Engineer: The target is the mercuric resistance operon regulatory protein: MRTSELAGQAGVNTETLRYYERRGLLTQPPRTPGGYRDYPPSTVELLRFIKRAQELGFTLDEIEELLHLDNGGPDACDAARALAEHRRADLEARIRDLQRMHDSLADLVATCDLPRADRNCALLEAIDHRPEATR

The starting nanobody, numbered sequentially along its chain, is: QVQLAESGGGLVQPGGSLRLSCSASGGIFWLYTMGWYRQAPGKQRELVASIGGGSDGETNYADSVKGRFTISRDNVEKRVYLEMNNLKPEDTAVYYCNAELANRDYWGQGTQVTVSS

Here is the predicted structure of the unmutated complex.
């Protein structure tokens, strides 16, 4: 499988694929007689895993650790658990932040439903004069 | 980190059959390229068969075993198998399970296969 075909099937661009290779997240592929990379088809599954893990907020170093983690033995459980607990806590914090953002927008939308909303759009006015509390 | 354990080796007569099994723990099994290698006394370890990750993993066989050996995997049970049919004395070796991902290799302890009258 050539680089562009692999990238397309995995939903990554070719620069990202090359970066993963340089980071050691991919096994060096064999070459064709013409010198082109010939990735095994199974590489698609690995790339999809890496992409999904990055979307969850894992760094590439954490992803490498996950790929080789010994989660079948009791002695390896502490490192795996610590990594997973750290990511879970980060996700909980992000969920709370997203909920606060959602609630703030709901409040602004509600102000547009007041009897005077059509005179001055409270949503647009609040965006224009938004407090700097989020810095 | 990945741990592999082979089973199913033994003594068999020429023309006989054996099924090797390898259990894996650790890592994300379905992403690994799994393989069987063998090493006879005084010889280099050689690839016998490999199977890629995912549901449609690619298979490769050494020329000396094509048509006689079949590699397969069970991603749910985290096992890889080698069905060996029409065994010959030259198949006598220690057979090793291998798992490879991102330029890292993991090996089992090996299981002896002896083909003799």

Analyst: All structures and binding outcomes here are computed, not measured.

Engineer: If W30R and Y32F are made together in the binder's CDR1, is the result a stronger or weaker binder?

Analyst: Stronger, by prediction, and it becomes the running best. The starting design has no reliable placement on the target. Now binder Arg30 forms a salt bridge with target Glu45, despite the like charge of target Arg52 nearby, and binder Phe32 rests against target His68. Both plausibly help, but neither substitution can be credited alone.

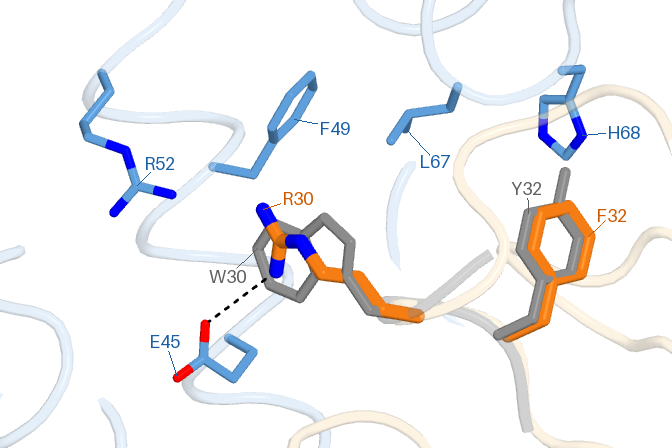
W30R and Y32F, with old side chains gray, new ones orange, and target Glu45, Phe49, Arg52, Leu67 and His68 blue. Throughout, dashed lines are the polar contacts of just the one model drawn; the text goes by what most predictions agree on, which may be fewer bonds.

Engineer: Does F32W strengthen binding?

Analyst: No, predicted binding stays about the same, so Phe32 remains. Either ring lies against target His68. With the larger tryptophan, binder Ile28 loses its packing with target Leu67, and binder Leu101 with His68, at no evident net cost.

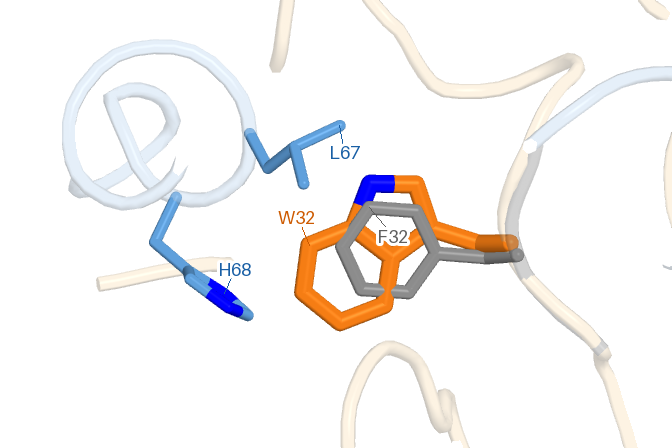
F32W beside target Leu67 and His68.

Engineer: Would G52I, in CDR2, be a gain or a loss?

Analyst: A large predicted loss. Binder Gly52 only grazes Ser42 on a target helix, and with isoleucine the binder has no dependable placement. A branched side chain may crowd this spot or restrict the loop's backbone.

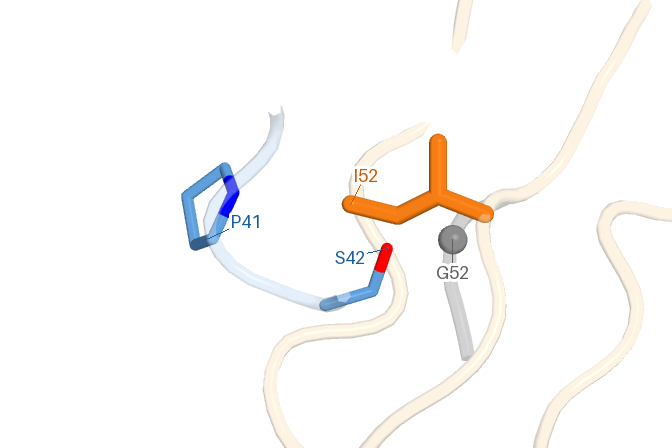
G52I beside target Pro41 and Ser42.

Engineer: What's the binding outcome of L31T in CDR1?

Analyst: A large predicted reduction. Binder Leu31 nestles against Glu45, Leu46 and Phe49 on a helical part of the target, while the threonine variant finds no convincing fit. Shorter and more polar, threonine probably covers this largely hydrophobic patch poorly.

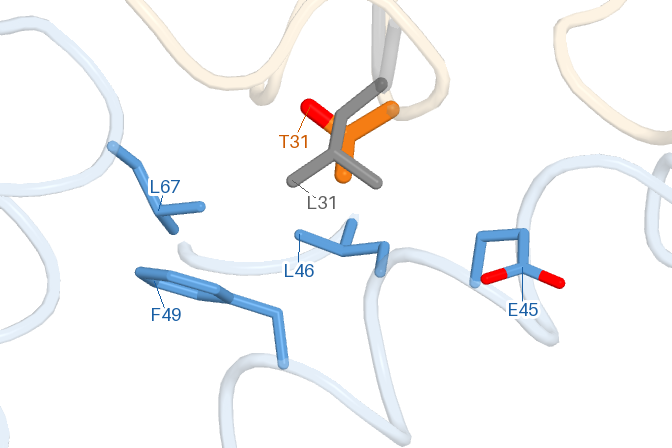
L31T among target Glu45, Leu46, Phe49 and Leu67.

Engineer: Would you expect I28V, also in CDR1, to destabilise the complex?

Analyst: No, computed stability stays about the same. Like isoleucine, valine contacts target Phe49 and Leu67 and keeps the backbone hydrogen bond to Leu67. The extra carbon seems dispensable, though the running best retains Ile28.

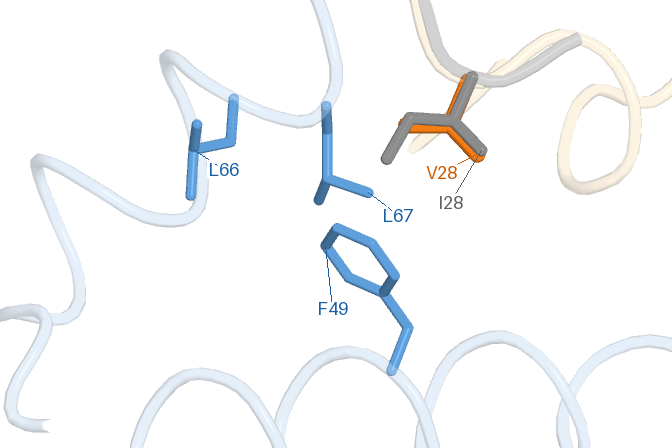
I28V beside target Phe49, Leu66 and Leu67.

Engineer: Does L31I improve binding, or is it a liability?

Analyst: It's a predicted liability. Leucine's fit against target Glu45, Leu46 and Phe49 gives way to an uncertain placement. Isoleucine is the same size and also hydrophobic, but branches nearer the backbone, which suggests that shape matters here too.

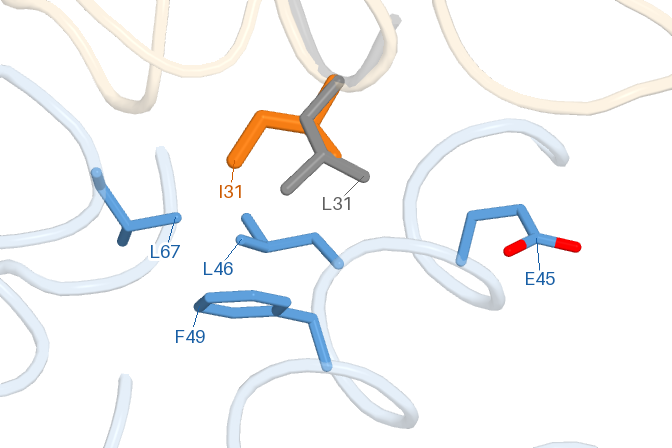
L31I laid onto the earlier design's pose, with target Glu45, Leu46, Phe49 and Leu67.

Engineer: With N103F in CDR3, would you call the binder stronger or weaker?

Analyst: Much weaker, as modelled. Binder Asn103 lies against Thr27 in a target loop, hydrogen-bonds to it through its own backbone, and also bonds to the backbone of target Gln28. Phenylalanine yields no trustworthy complex, perhaps because a bulky nonpolar ring suits this polar arrangement badly.

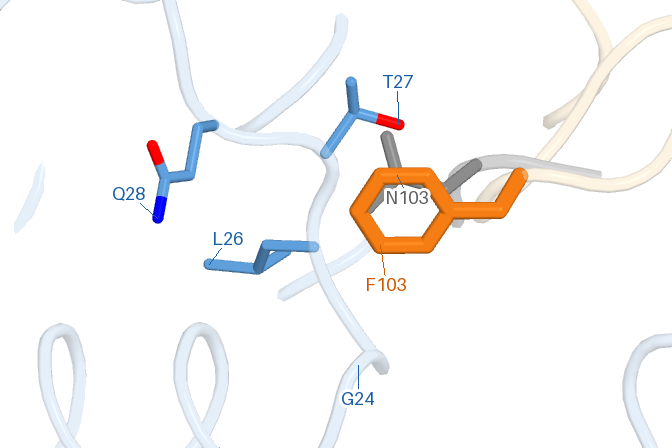
N103F beside target Gly24, Leu26, Thr27 and Gln28.

Engineer: Does G27S, in CDR1, strengthen binding?

Analyst: No, it is expected to stay about the same, and Gly27 remains. Glycine's backbone hydrogen-bonds to that of target Leu69, which serine merely brushes. Binder Phe32 also leaves target His68, while binder Asn103 gains a bond to the backbone of target Leu26, possibly compensating.

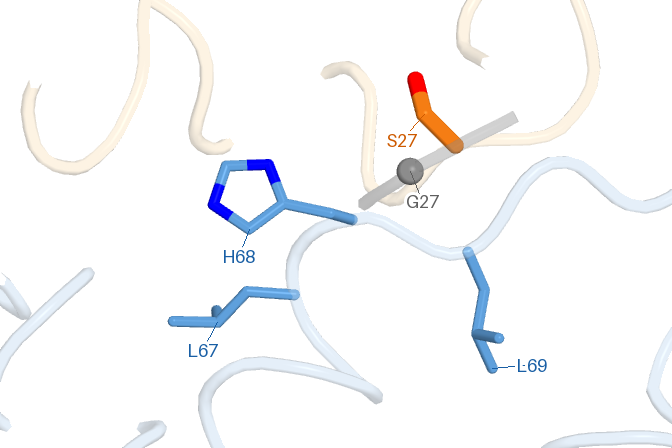
G27S beside target Leu67, His68 and Leu69.

Engineer: Would G27W together with R104T, in CDR3, be a gain or a loss?

Analyst: A large computed loss, with no clear way for the binder to sit. In the running best, Gly27 bonds to target Leu69, while binder Arg104 lies against target Glu64 and His68 and forms a salt bridge with Glu64. Added bulk or lost charge could be responsible; this step cannot separate them.

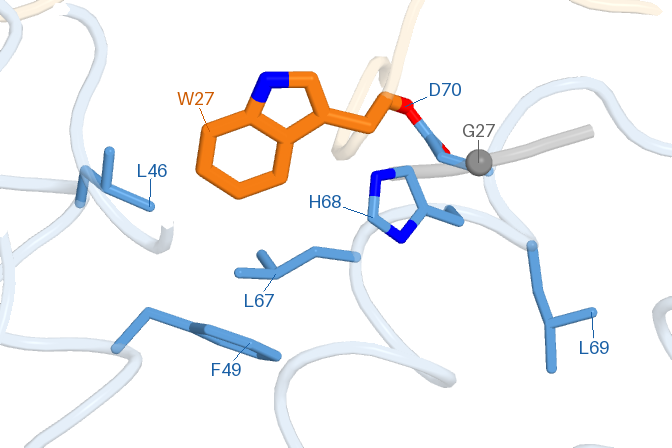
G27W with target Leu46, Phe49 and Leu67 through Asp70.

Engineer: What does G53H, in CDR2, do to binding?

Analyst: It brings a large predicted reduction. Binder Gly53 scarcely meets target Ser42, and the histidine variant cannot be placed reliably. So slight a contact does not explain the drop.

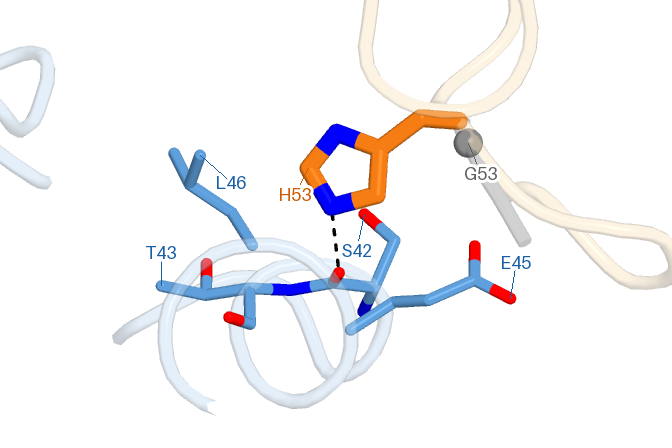
G53H beside target Ser42, Thr43, Glu45 and Leu46.

Engineer: Would you expect A102T, in CDR3, to destabilise the complex?

Analyst: No, the complex is predicted to be stabilised, and Thr102 joins the running best. Alanine contacts target Leu25 and makes a backbone hydrogen bond to target Thr27. Threonine keeps the Leu25 contact and bonds instead to target Glu64 and His68, so its mix of methyl and hydroxyl groups seems to suit the site. Elsewhere, binder Asn103 gains a bond to the backbone of target Leu26, and binder Leu101 loses contact with His68.

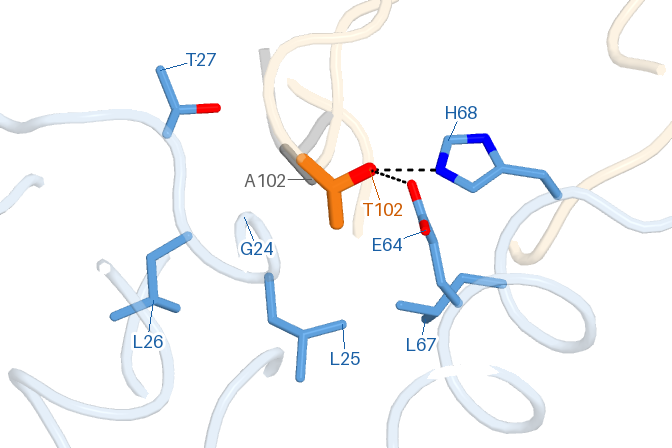
A102T with target Gly24 through Thr27, Glu64, Leu67 and His68.

Engineer: Is G27T an improvement or a liability?

Analyst: A liability, by prediction. Threonine keeps glycine's backbone bond to target Leu69 and adds packing with target Asn71. Binder Ser25, Ser55 and Lys78 even gain hydrogen bonds to target Asp70, Glu45 and Asn71, respectively. However, binder Ile28 loses its backbone bond to target Leu67, and binder Glu58 its contact with target Pro41. These exchanges do not clearly explain the decline.

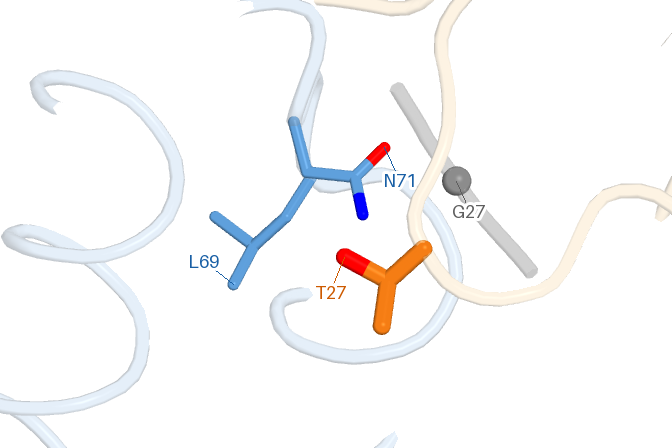
G27T beside target Leu69 and Asn71, with the old binder laid onto the new pose.

Engineer: If R104S is made, is the binder stronger or weaker?

Analyst: Far weaker in the prediction. Binder Arg104 pairs with target Glu64 and leans on target His68, whereas the serine variant has no settled position. This substitution stands alone, so it suggests that arginine's reach and positive charge matter.

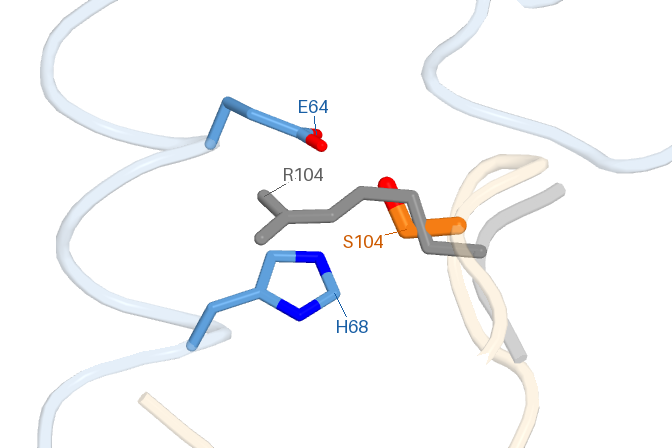
R104S beside target Glu64 and His68.

Engineer: Do G27N and G53L together strengthen binding?

Analyst: No, modelled binding gets much weaker. Beforehand, binder Gly27 bonds to target Leu69 and binder Gly53 skims target Ser42; afterwards no credible arrangement emerges. Either loop may need glycine's compactness or flexibility, but the blame cannot be divided.

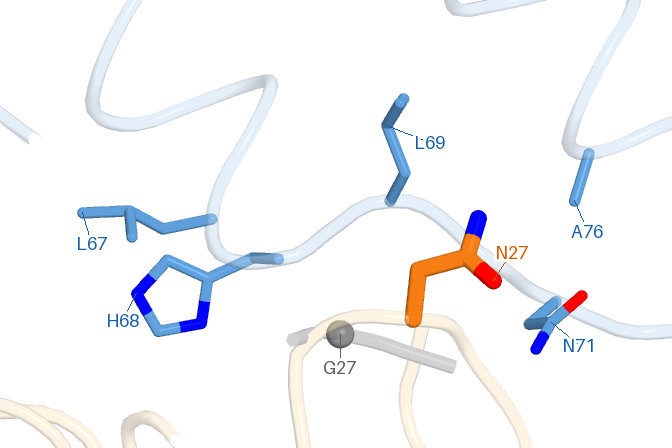
G27N laid onto the earlier design's pose, with target Leu67, His68, Leu69, Asn71 and Ala76.

Engineer: With Thr102 now in place, would G53H be a gain or a loss?

Analyst: Again a large predicted loss. This time histidine packs against target Ser42 and makes a backbone hydrogen bond to it, where glycine hardly reaches. But binder Asn103 loses its bonds to target Leu26 and Thr27, so the local contact may come at CDR3's expense.

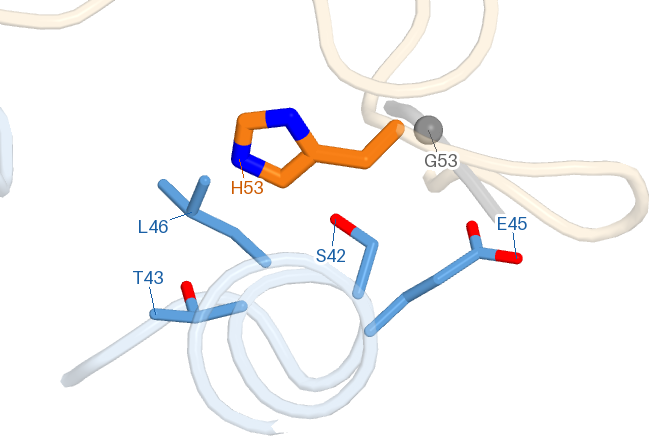
G53H with target Ser42, Thr43, Glu45 and Leu46.

Engineer: What's the binding outcome of G26L in CDR1?

Analyst: A predicted improvement, and Leu26 enters the running best. Glycine lightly touches the target loop at Leu69, Asp70 and Asn71, and leucine only brushes Leu69 and Asn71. The benefit may be indirect, through the binder's framework: Gln1 gains a backbone hydrogen bond to target Asp70, binder Val2 settles against Asp70, and binder Ser25 bonds backbone to backbone with target Asn71. Binder Ile28 gives up its backbone bond to target Leu67.

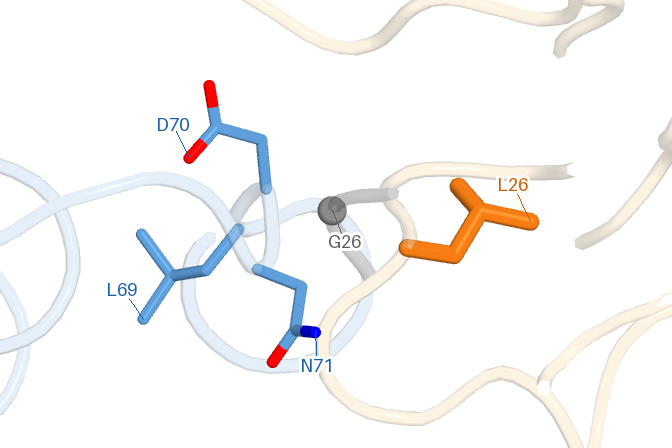
G26L beside target Leu69, Asp70 and Asn71.

Engineer: On this running best, would you expect G52I to destabilise the complex?

Analyst: Yes, it is predicted to be destabilised, so Gly52 stays. Isoleucine turns glycine's faint touch on target Ser42 into packing, but binder Arg104 loses its salt bridge with target Glu64, plausibly the more valuable interaction.

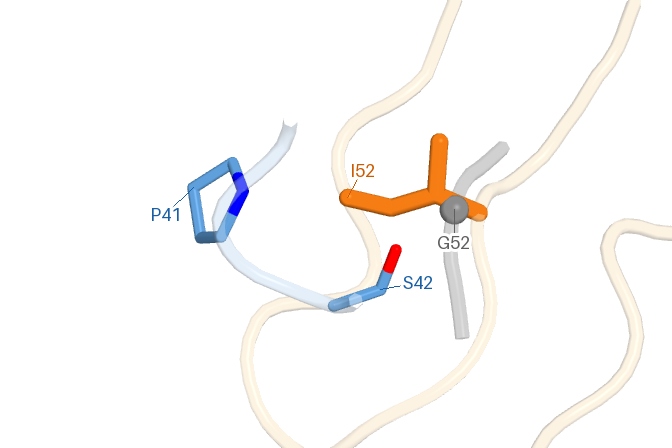
G52I with target Pro41 and Ser42.

Engineer: Which design is best overall?

Analyst: The one carrying G26L, W30R, Y32F and A102T. It is predicted to bind far better than the start, with moderate confidence in its interface: QVQLAESGGGLVQPGGSLRLSCSASLGIFRLFTMGWYRQAPGKQRELVASIGGGSDGETNYADSVKGRFTISRDNVEKRVYLEMNNLKPEDTAVYYCNAELTNRDYWGQGTQVTVSS

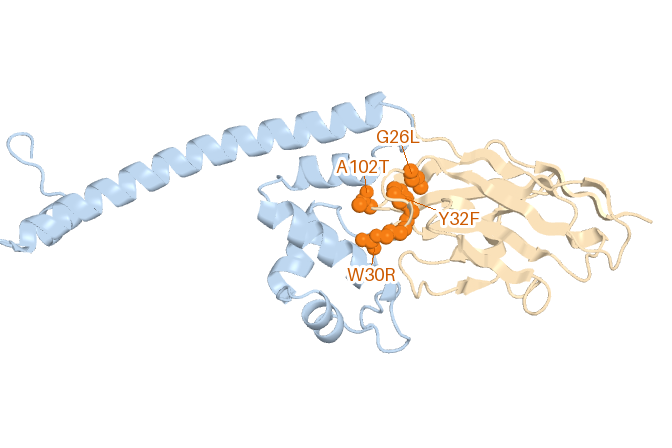
The whole final complex, with the target pale blue, the binder pale orange, and the side chains from G26L, W30R, Y32F and A102T as orange spheres.

Engineer: What does this target want from a binder?

Analyst: The predictions favor hydrophobic side chains against the target's helical Leu46, Phe49 and Leu67, supplied by binder Ile28, Leu31 and Leu101. Position 31 prefers leucine to isoleucine or threonine, while 28 tolerates valine. Binder position 32 accepts phenylalanine or tryptophan against target His68.

Around that patch, they favor binder Arg30 and Arg104 opposite target Glu45 and Glu64, binder Thr102 bonding to target Glu64 and His68, and binder Asn103 against target Thr27. Leucine at binder position 26 appears to help the framework engage target Asp70 and Asn71.

They disfavor shortening binder Arg104, placing phenylalanine at 103, or adding bulk at Gly52 and Gly53. Binder position 27 is best kept small, as glycine or serine. A new local contact is worth little if it costs the polar contacts of CDR3.